Reshaping a minibinder against integration host factor subunit beta

The binder covers a largely hydrophobic surface of bacterial integration host factor subunit beta, made of helices, the loops beside them and a short strand, with charged side chains around its edges.

Target sequence: MAREKLTKAHLVDKVYQDPAVDELKLTRKQIMTVVSVFVEKLRESIEGLGEDDRIELRGFGTFGVKKRKARVARNPKTGEEVKVPSRKTPFFKPGKELKNSVK

Starting binder, 86 residues: GAEELVKELEKAIEKASSLSELVRSLVKIIKRMMKEKGVSKSEVKSALREAEKKSFYDKGISAIFALLLLAKALENGPFDKYAKNS

This is the structural model for those sequences.
Amino acid sequence: MAREKLTKAHLVDKVYQDPAVDELKLTRKQIMTVVSVFVEKLRESIEGLGEDDRIELRGFGTFGVKKRKARVARNPKTGEEVKVPSRKTPFFKPGKELKNSVK
Amino acid sequence: GAEELVKELEKAIEKASSLSELVRSLVKIIKRMMKEKGVSKSEVKSALREAEKKSFYDKGISAIFALLLLAKALENGPFDKYAKNS
Repeated sequence: MAREKLTKAHLVDKVYQDPAVDELKLTRKQIMTVVSVFVEKLRESIEGLGEDDRIELRGFGTFGVKKRKARVARNPKTGEEVKVPSRKTPFFKPGKELKNSVK
Repeated sequence: GAEELVKELEKAIEKASSLSELVRSLVKIIKRMMKEKGVSKSEVKSALREAEKKSFYDKGISAIFALLLLAKALENGPFDKYAKNS
């Protein structure tokens, strides 16, 4: 069984084929634009999150960021101590509905 | 005006259980407001954006995506025939 790699284009096809969306008379290119804009807006929103902020997408899951503490580590090549600043790492927590849908 | 439209859009977003249901409801609401209440295309655009802002963190990915689809369709598409000439 070959593995399928679903792409943004496959998502666009599914949206394009939806009967309700067909009523909007959008081309595949226009739908691709909307998908791209949505992804970009989501990315920008995640970039702007503080540690206590969340983006909850009902029926899907929650995006957040968590902060790694500033620390001191050693450069493995030189042995010198290097300050590693605190930084944010994004995460996604799937919601109950999404978890249940993949069972 | 636009305020009434935003309220109607928000109600449809709350009630819908699928993307298809939501898109159909939004289309119906927009057609009615343009045809029967004289709401302009610019007022619809503003209402869709306002509904998007109010829904962003709360209504699920389908609501935001549907609102973006409707905004794109408004630019040049099935709603043109409901716009009133000035």

All structures and outcomes here are computed, so a change in binding is a prediction and never a measurement. Each candidate is made from the baseline, the best design so far, and compared with it. Substituted residues always belong to the binder.

Problem: Arg24 rests on target Ala20, Leu68 on target Val34 and Phe38, and Lys72 on target Leu26 and Val34. What follows from Arg24 to Phe, Leu68 to Asn and Lys72 to Met?

Solution: The candidate ranks worse and is dropped. Phe24 adds target Pro19 and Met72 adds target Gln30 and Thr33, but Asn68 only grazes Val34. A polar amide on this hydrophobic patch may cost more than the other substitutions gain.

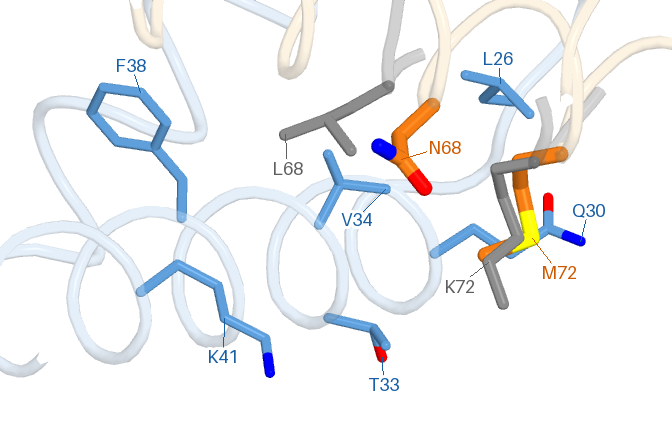
Lys72 to Met and Leu68 to Asn near target Leu26, Val34 and Phe38, with old side chains gray, new ones orange and target residues blue. Throughout, dashed lines are the polar contacts of just the one model drawn; only those that persist from model to model count as bonds in the text.

Problem: Glu52 grazes target Lys41, Lys72 lies on target Leu26 and Val34, and Pro78 meets target Leu24. How do Glu52 to Met, Lys72 to Arg and Pro78 to Tyr fare?

Solution: Predicted binding is essentially unchanged, and the baseline stays. Tyr78 hydrogen-bonds to target Glu23, Arg72 trades Val34 for Gln30, and Met52 finds no lasting partner. Gains and losses may cancel.

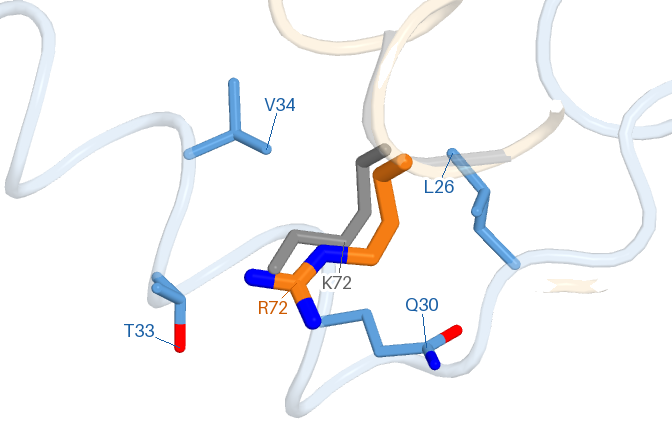
Lys72 to Arg beside target Leu26, Gln30, Thr33 and Val34.

Problem: Ile61, in the binder's fourth helix, sits against target Phe38 and Leu57. What does Ile61 to Phe do?

Solution: Predicted binding is improved, and Phe61 is carried forward. The ring keeps both partners and adds target Lys41, Leu42 and Ile55. It probably fills a hollow between helix and strand that isoleucine leaves partly empty.

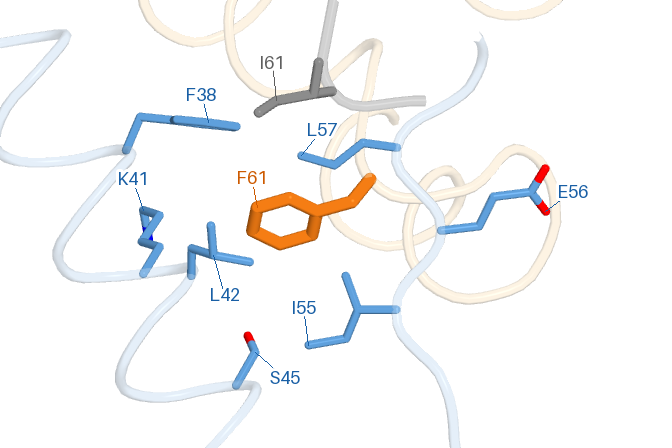
Ile61 to Phe among target Phe38, Lys41, Leu42, Ile55 and Leu57, with the old binder overlaid on the new pose.

Problem: Leu68 now touches target Val37, Phe38 and Lys41. How does Leu68 to Met compare?

Solution: The two rank about equally, so leucine stays. Met68 lies on target Val34 and Val37, apparently exchanging one hydrophobic fit for a similar one.

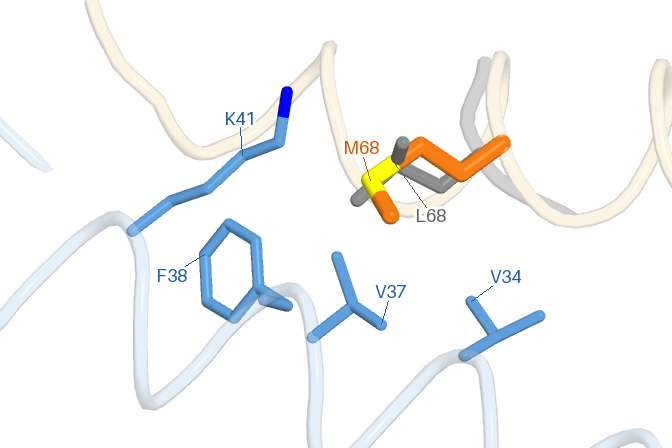
Leu68 to Met near target Val34, Val37, Phe38 and Lys41.

Problem: Ile13 brushes target Arg58, Glu52 forms a salt bridge with target Lys41, and Asn76 hydrogen-bonds to target Gln30 and the backbone of target Lys25. What comes of Ile13 to Gln, Glu52 to Asn and Asn76 to Met?

Solution: The candidate is far less likely to bind, by the model, and is discarded. It cannot be placed reliably on the target. Methionine cannot make the amide's hydrogen bonds and Asn52 has no charge, while Gln13 might loosen the binder's fold; any of these could contribute.

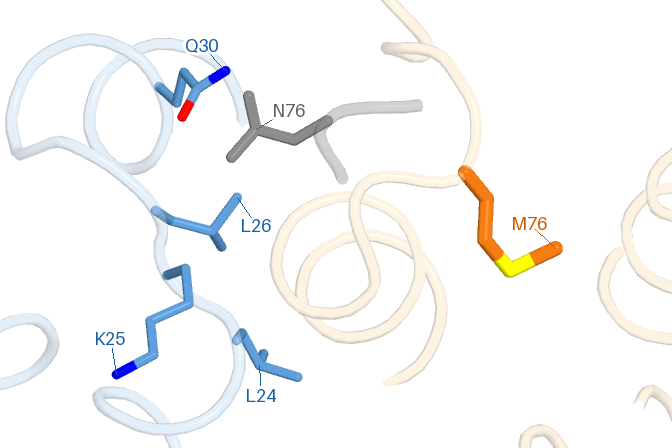
Asn76 to Met near target Lys25 and Gln30, with the candidate overlaid on the baseline's pose.

Problem: Lys59, in a binder loop, has no lasting contact with the target. What is the effect of Lys59 to Arg?

Solution: By the score they are about level, and lysine stays. Arg59 forms a salt bridge with target Glu56, but such pairs often gain little when water competes for both charges.

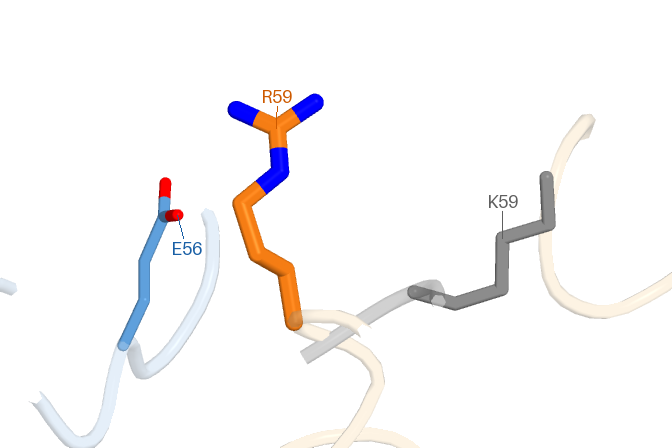
Lys59 to Arg beside target Glu56.

Problem: Gly60 has no regular partner, Ser62 touches target Leu57 and Arg58, and Lys72 lies along target Leu26, Gln30 and Val34. Where do Gly60 to Asp, Ser62 to Ile and Lys72 to Ala lead?

Solution: This is a better predicted binder, and all three enter the baseline. Asp60 pairs with Arg58, Ile62 rests on Leu57, and Ala72 only skims the lysine's former partners. Binder Lys59 also settles on target Leu49 and Ile55. A better seated loop may explain the gain, though no substitution can be credited separately.

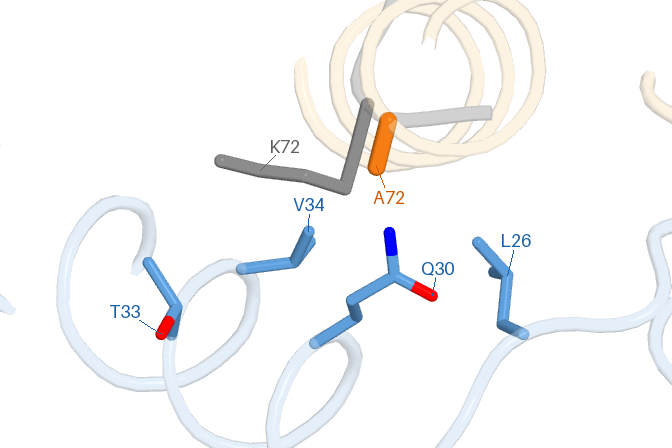
Lys72 to Ala near target Leu26, Gln30 and Val34.

Problem: Phe56 only brushes target Lys41 and Ser45, and Ile64 just reaches Lys41. What happens with Phe56 to Leu and Ile64 to Phe?

Solution: The candidate is superior by the score, and both are kept. Leu56 lies against Lys41, while Phe64 covers target Val37, Phe38 and Lys41. The added nonpolar contact seems to outweigh the loss of binder Glu52's salt bridge.

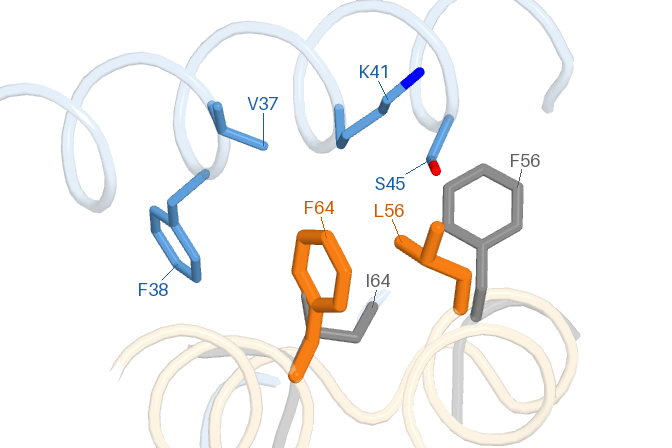
Ile64 to Phe and Phe56 to Leu near target Val37, Phe38, Lys41 and Ser45.

Problem: Arg24 grazes target Ala20, Phe61 occupies the hollow by target Phe38, and Ala72 skims target Leu26, Gln30 and Val34. How do Arg24 to Ile, Phe61 to Met and Ala72 to Asp rank?

Solution: They rank worse, and the baseline stands. Ile24 rests on Ala20 and Asp72 remains marginal, but Met61 misses target Ser45 and Ile55, which the ring reached. A less filled hollow is plausible, as is a cost for charge near Leu26 and Val34.

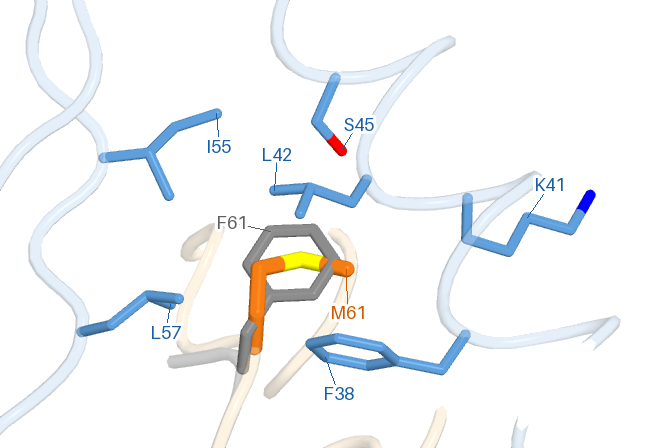
Phe61 to Met among target Phe38, Leu42, Ser45, Ile55 and Leu57.

Problem: With Arg24 near target Ala20, Phe61 in its hollow and Leu70 against target Leu24, what results from Arg24 to Lys, Phe61 to Gln and Leu70 to Asn?

Solution: Predicted binding is sharply reduced, no dependable complex emerges, and none is kept. Lysine preserves the charge, so the likelier cause is the polar amides replacing hydrophobic contacts.

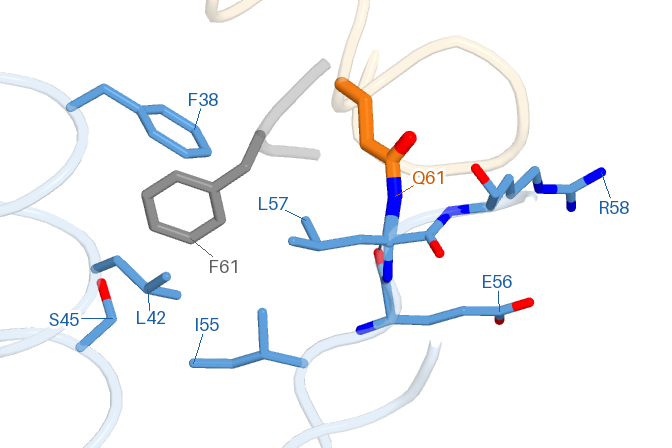
Phe61 to Gln near target Phe38, Leu42, Ile55 and Leu57.

Problem: Lys31 forms a salt bridge with target Glu23, Phe61 spans target Phe38 to Ile55, and Ala73 touches target Leu24. What about Lys31 to His, Phe61 to Met and Ala73 to Val?

Solution: This is a poorer predicted binder and is set aside. His31 loses the bridge, although binder Arg24 takes it up. Val73 adds target Leu26, but binder Leu69 and Leu70 lose their contacts with Leu26 and Leu24, respectively. Met61 again misses Ser45 and Ile55, which supports a preference for the ring without proving it.

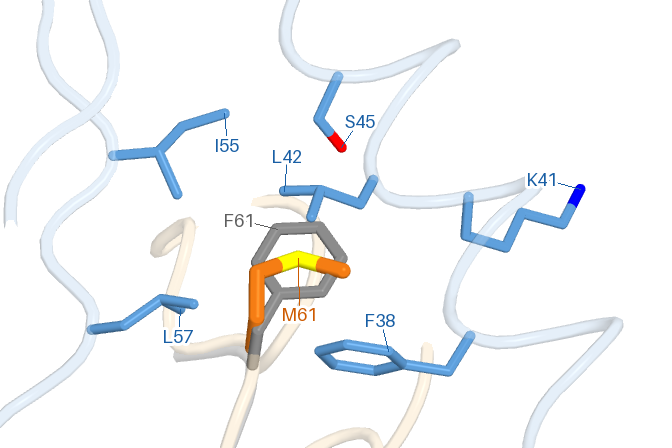
Phe61 to Met beside target Phe38, Lys41, Ser45, Ile55 and Leu57.

Problem: Asp60 pairs with target Arg58, Leu69 lies on target Leu26 and Val34, and Ala73 meets target Leu24. What do Asp60 to Ser, Leu69 to Asn and Ala73 to Lys bring?

Solution: The candidate is far inferior by the score and is abandoned. Its placement is too uncertain to read contacts from. Losing a salt bridge while setting an amide and a long charged chain against leucines is the probable explanation.

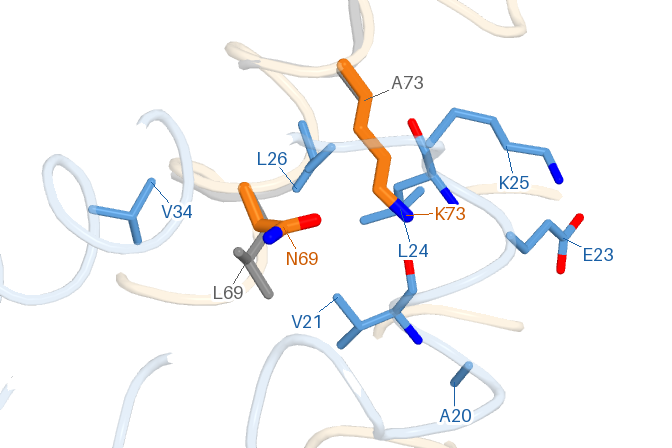
Leu69 to Asn and Ala73 to Lys near target Leu24, Leu26 and Val34, with the candidate overlaid on the baseline's pose.

Problem: Leu68 now rests on target Val34 and Val37, while Leu74 makes no lasting target contact. How does Leu68 to Met with Leu74 to Asn fare?

Solution: The model finds it less likely to bind, so neither is retained. Met68 keeps both valines and Asn74 stays clear of the target, so their own contacts do not explain the result. Elsewhere, binder Leu56 and Lys59 lose their packing.

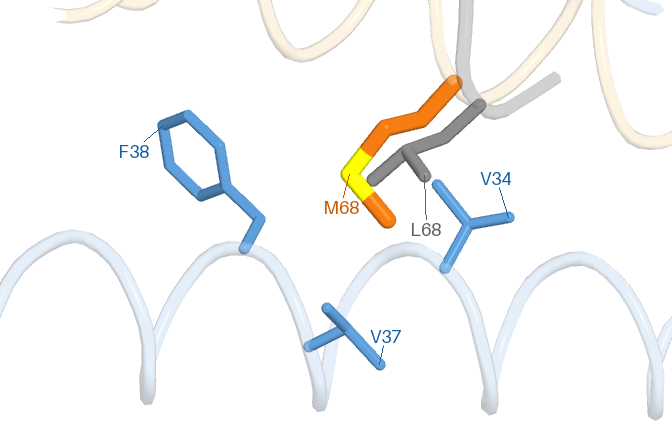
Leu68 to Met near target Val34, Val37 and Phe38.

Problem: Phe64 covers target Val37, Phe38 and Lys41. What does Phe64 to Trp change?

Solution: Predicted binding is reduced, and phenylalanine stays. Trp64 has the same partners, but binder Leu56, Lys59 and Leu68 lose contact with target Lys41, Leu49 and Val37, respectively. The bulkier ring probably nudges its neighbors away.

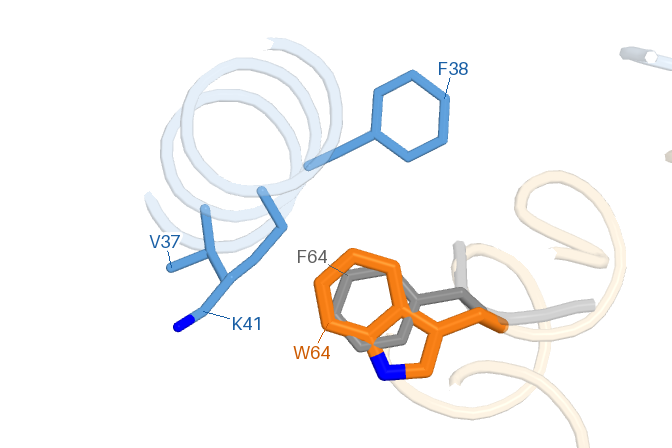
Phe64 to Trp against target Val37, Phe38 and Lys41.

Problem: Leu68 lies on target Val34 and Val37. What does Leu68 to Met do alone on this baseline?

Solution: It ranks about the same and is not adopted, despite also reaching target Phe38. This points to Leu74 to Asn as the source of the earlier paired loss, perhaps by weakening the binder's own fold.

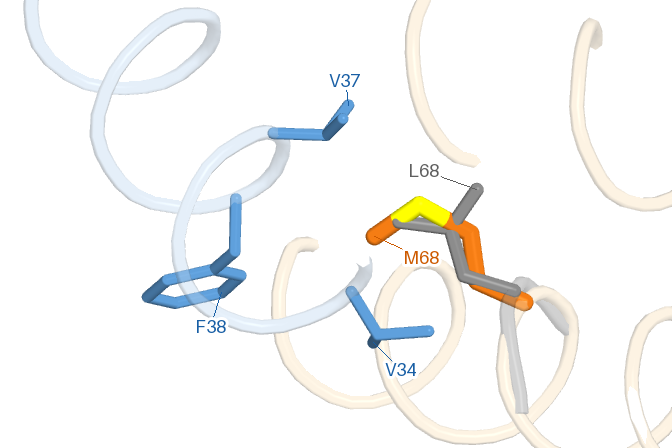
Leu68 to Met beside target Val34, Val37 and Phe38.

Problem: Pro78, in a binder loop, grazes target Leu24. How does Pro78 to Ile compare?

Solution: Predicted binding stays much the same, and proline remains. Ile78 rests on target Leu24 and Lys25, but extra contact at this edge seems to matter little.

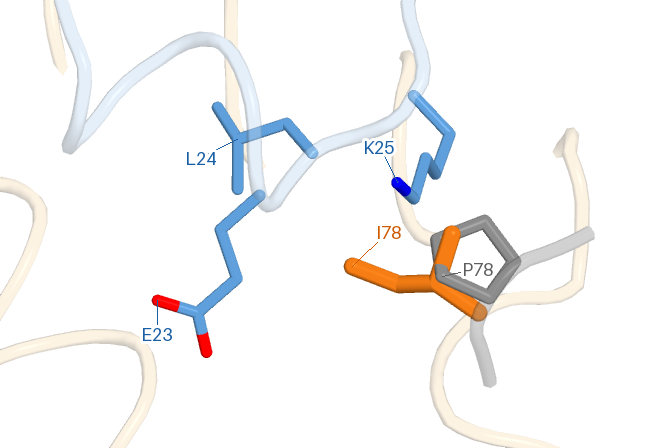
Pro78 to Ile near target Glu23, Leu24 and Lys25.

The best design carries Phe56 to Leu, Gly60 to Asp, Ile61 to Phe, Ser62 to Ile, Ile64 to Phe and Lys72 to Ala. It ranks far better than the start, and its interface is predicted with confidence.

Final binder: GAEELVKELEKAIEKASSLSELVRSLVKIIKRMMKEKGVSKSEVKSALREAEKKSLYDKDFIAFFALLLLAAALENGPFDKYAKNS

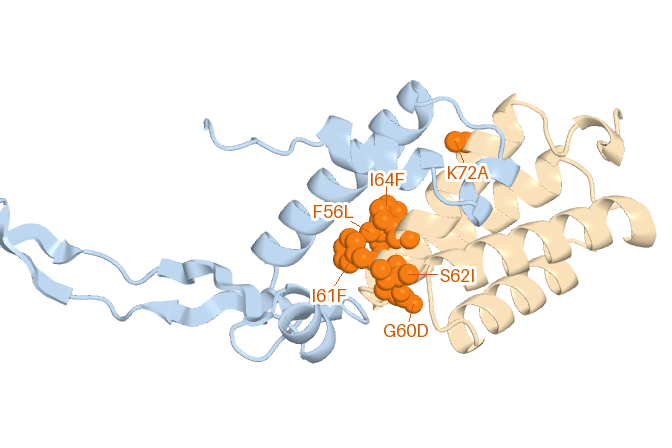
The whole final complex, with the target pale blue, the binder pale orange and side chains that differ from the start as orange spheres.

The predictions favor a hydrophobic face along the binder's fourth helix. Phe61, the only gain isolated by itself, fills the hollow lined by target Phe38, Leu42, Ile55 and Leu57. Phe64 covers target Val37, Phe38 and Lys41, and the unaltered Phe65 meets target Val15, Val34, Val35 and Phe38. Position 68 accepts leucine or methionine, while Leu69, Leu70 and the small Ala73 cover target Leu24 and Leu26. Around this face, the favored design pairs binder Asp60 with target Arg58, Lys31 with target Glu23, Ser20 with target Asp18 and Asn76 with target Gln30.

The predictions argue against tryptophan at binder position 64 and, from combined substitutions only, against methionine at 61 and polar or charged side chains at 61, 68, 69, 70, 73 and 74. They show little return from extra edge contacts at 59 or 78.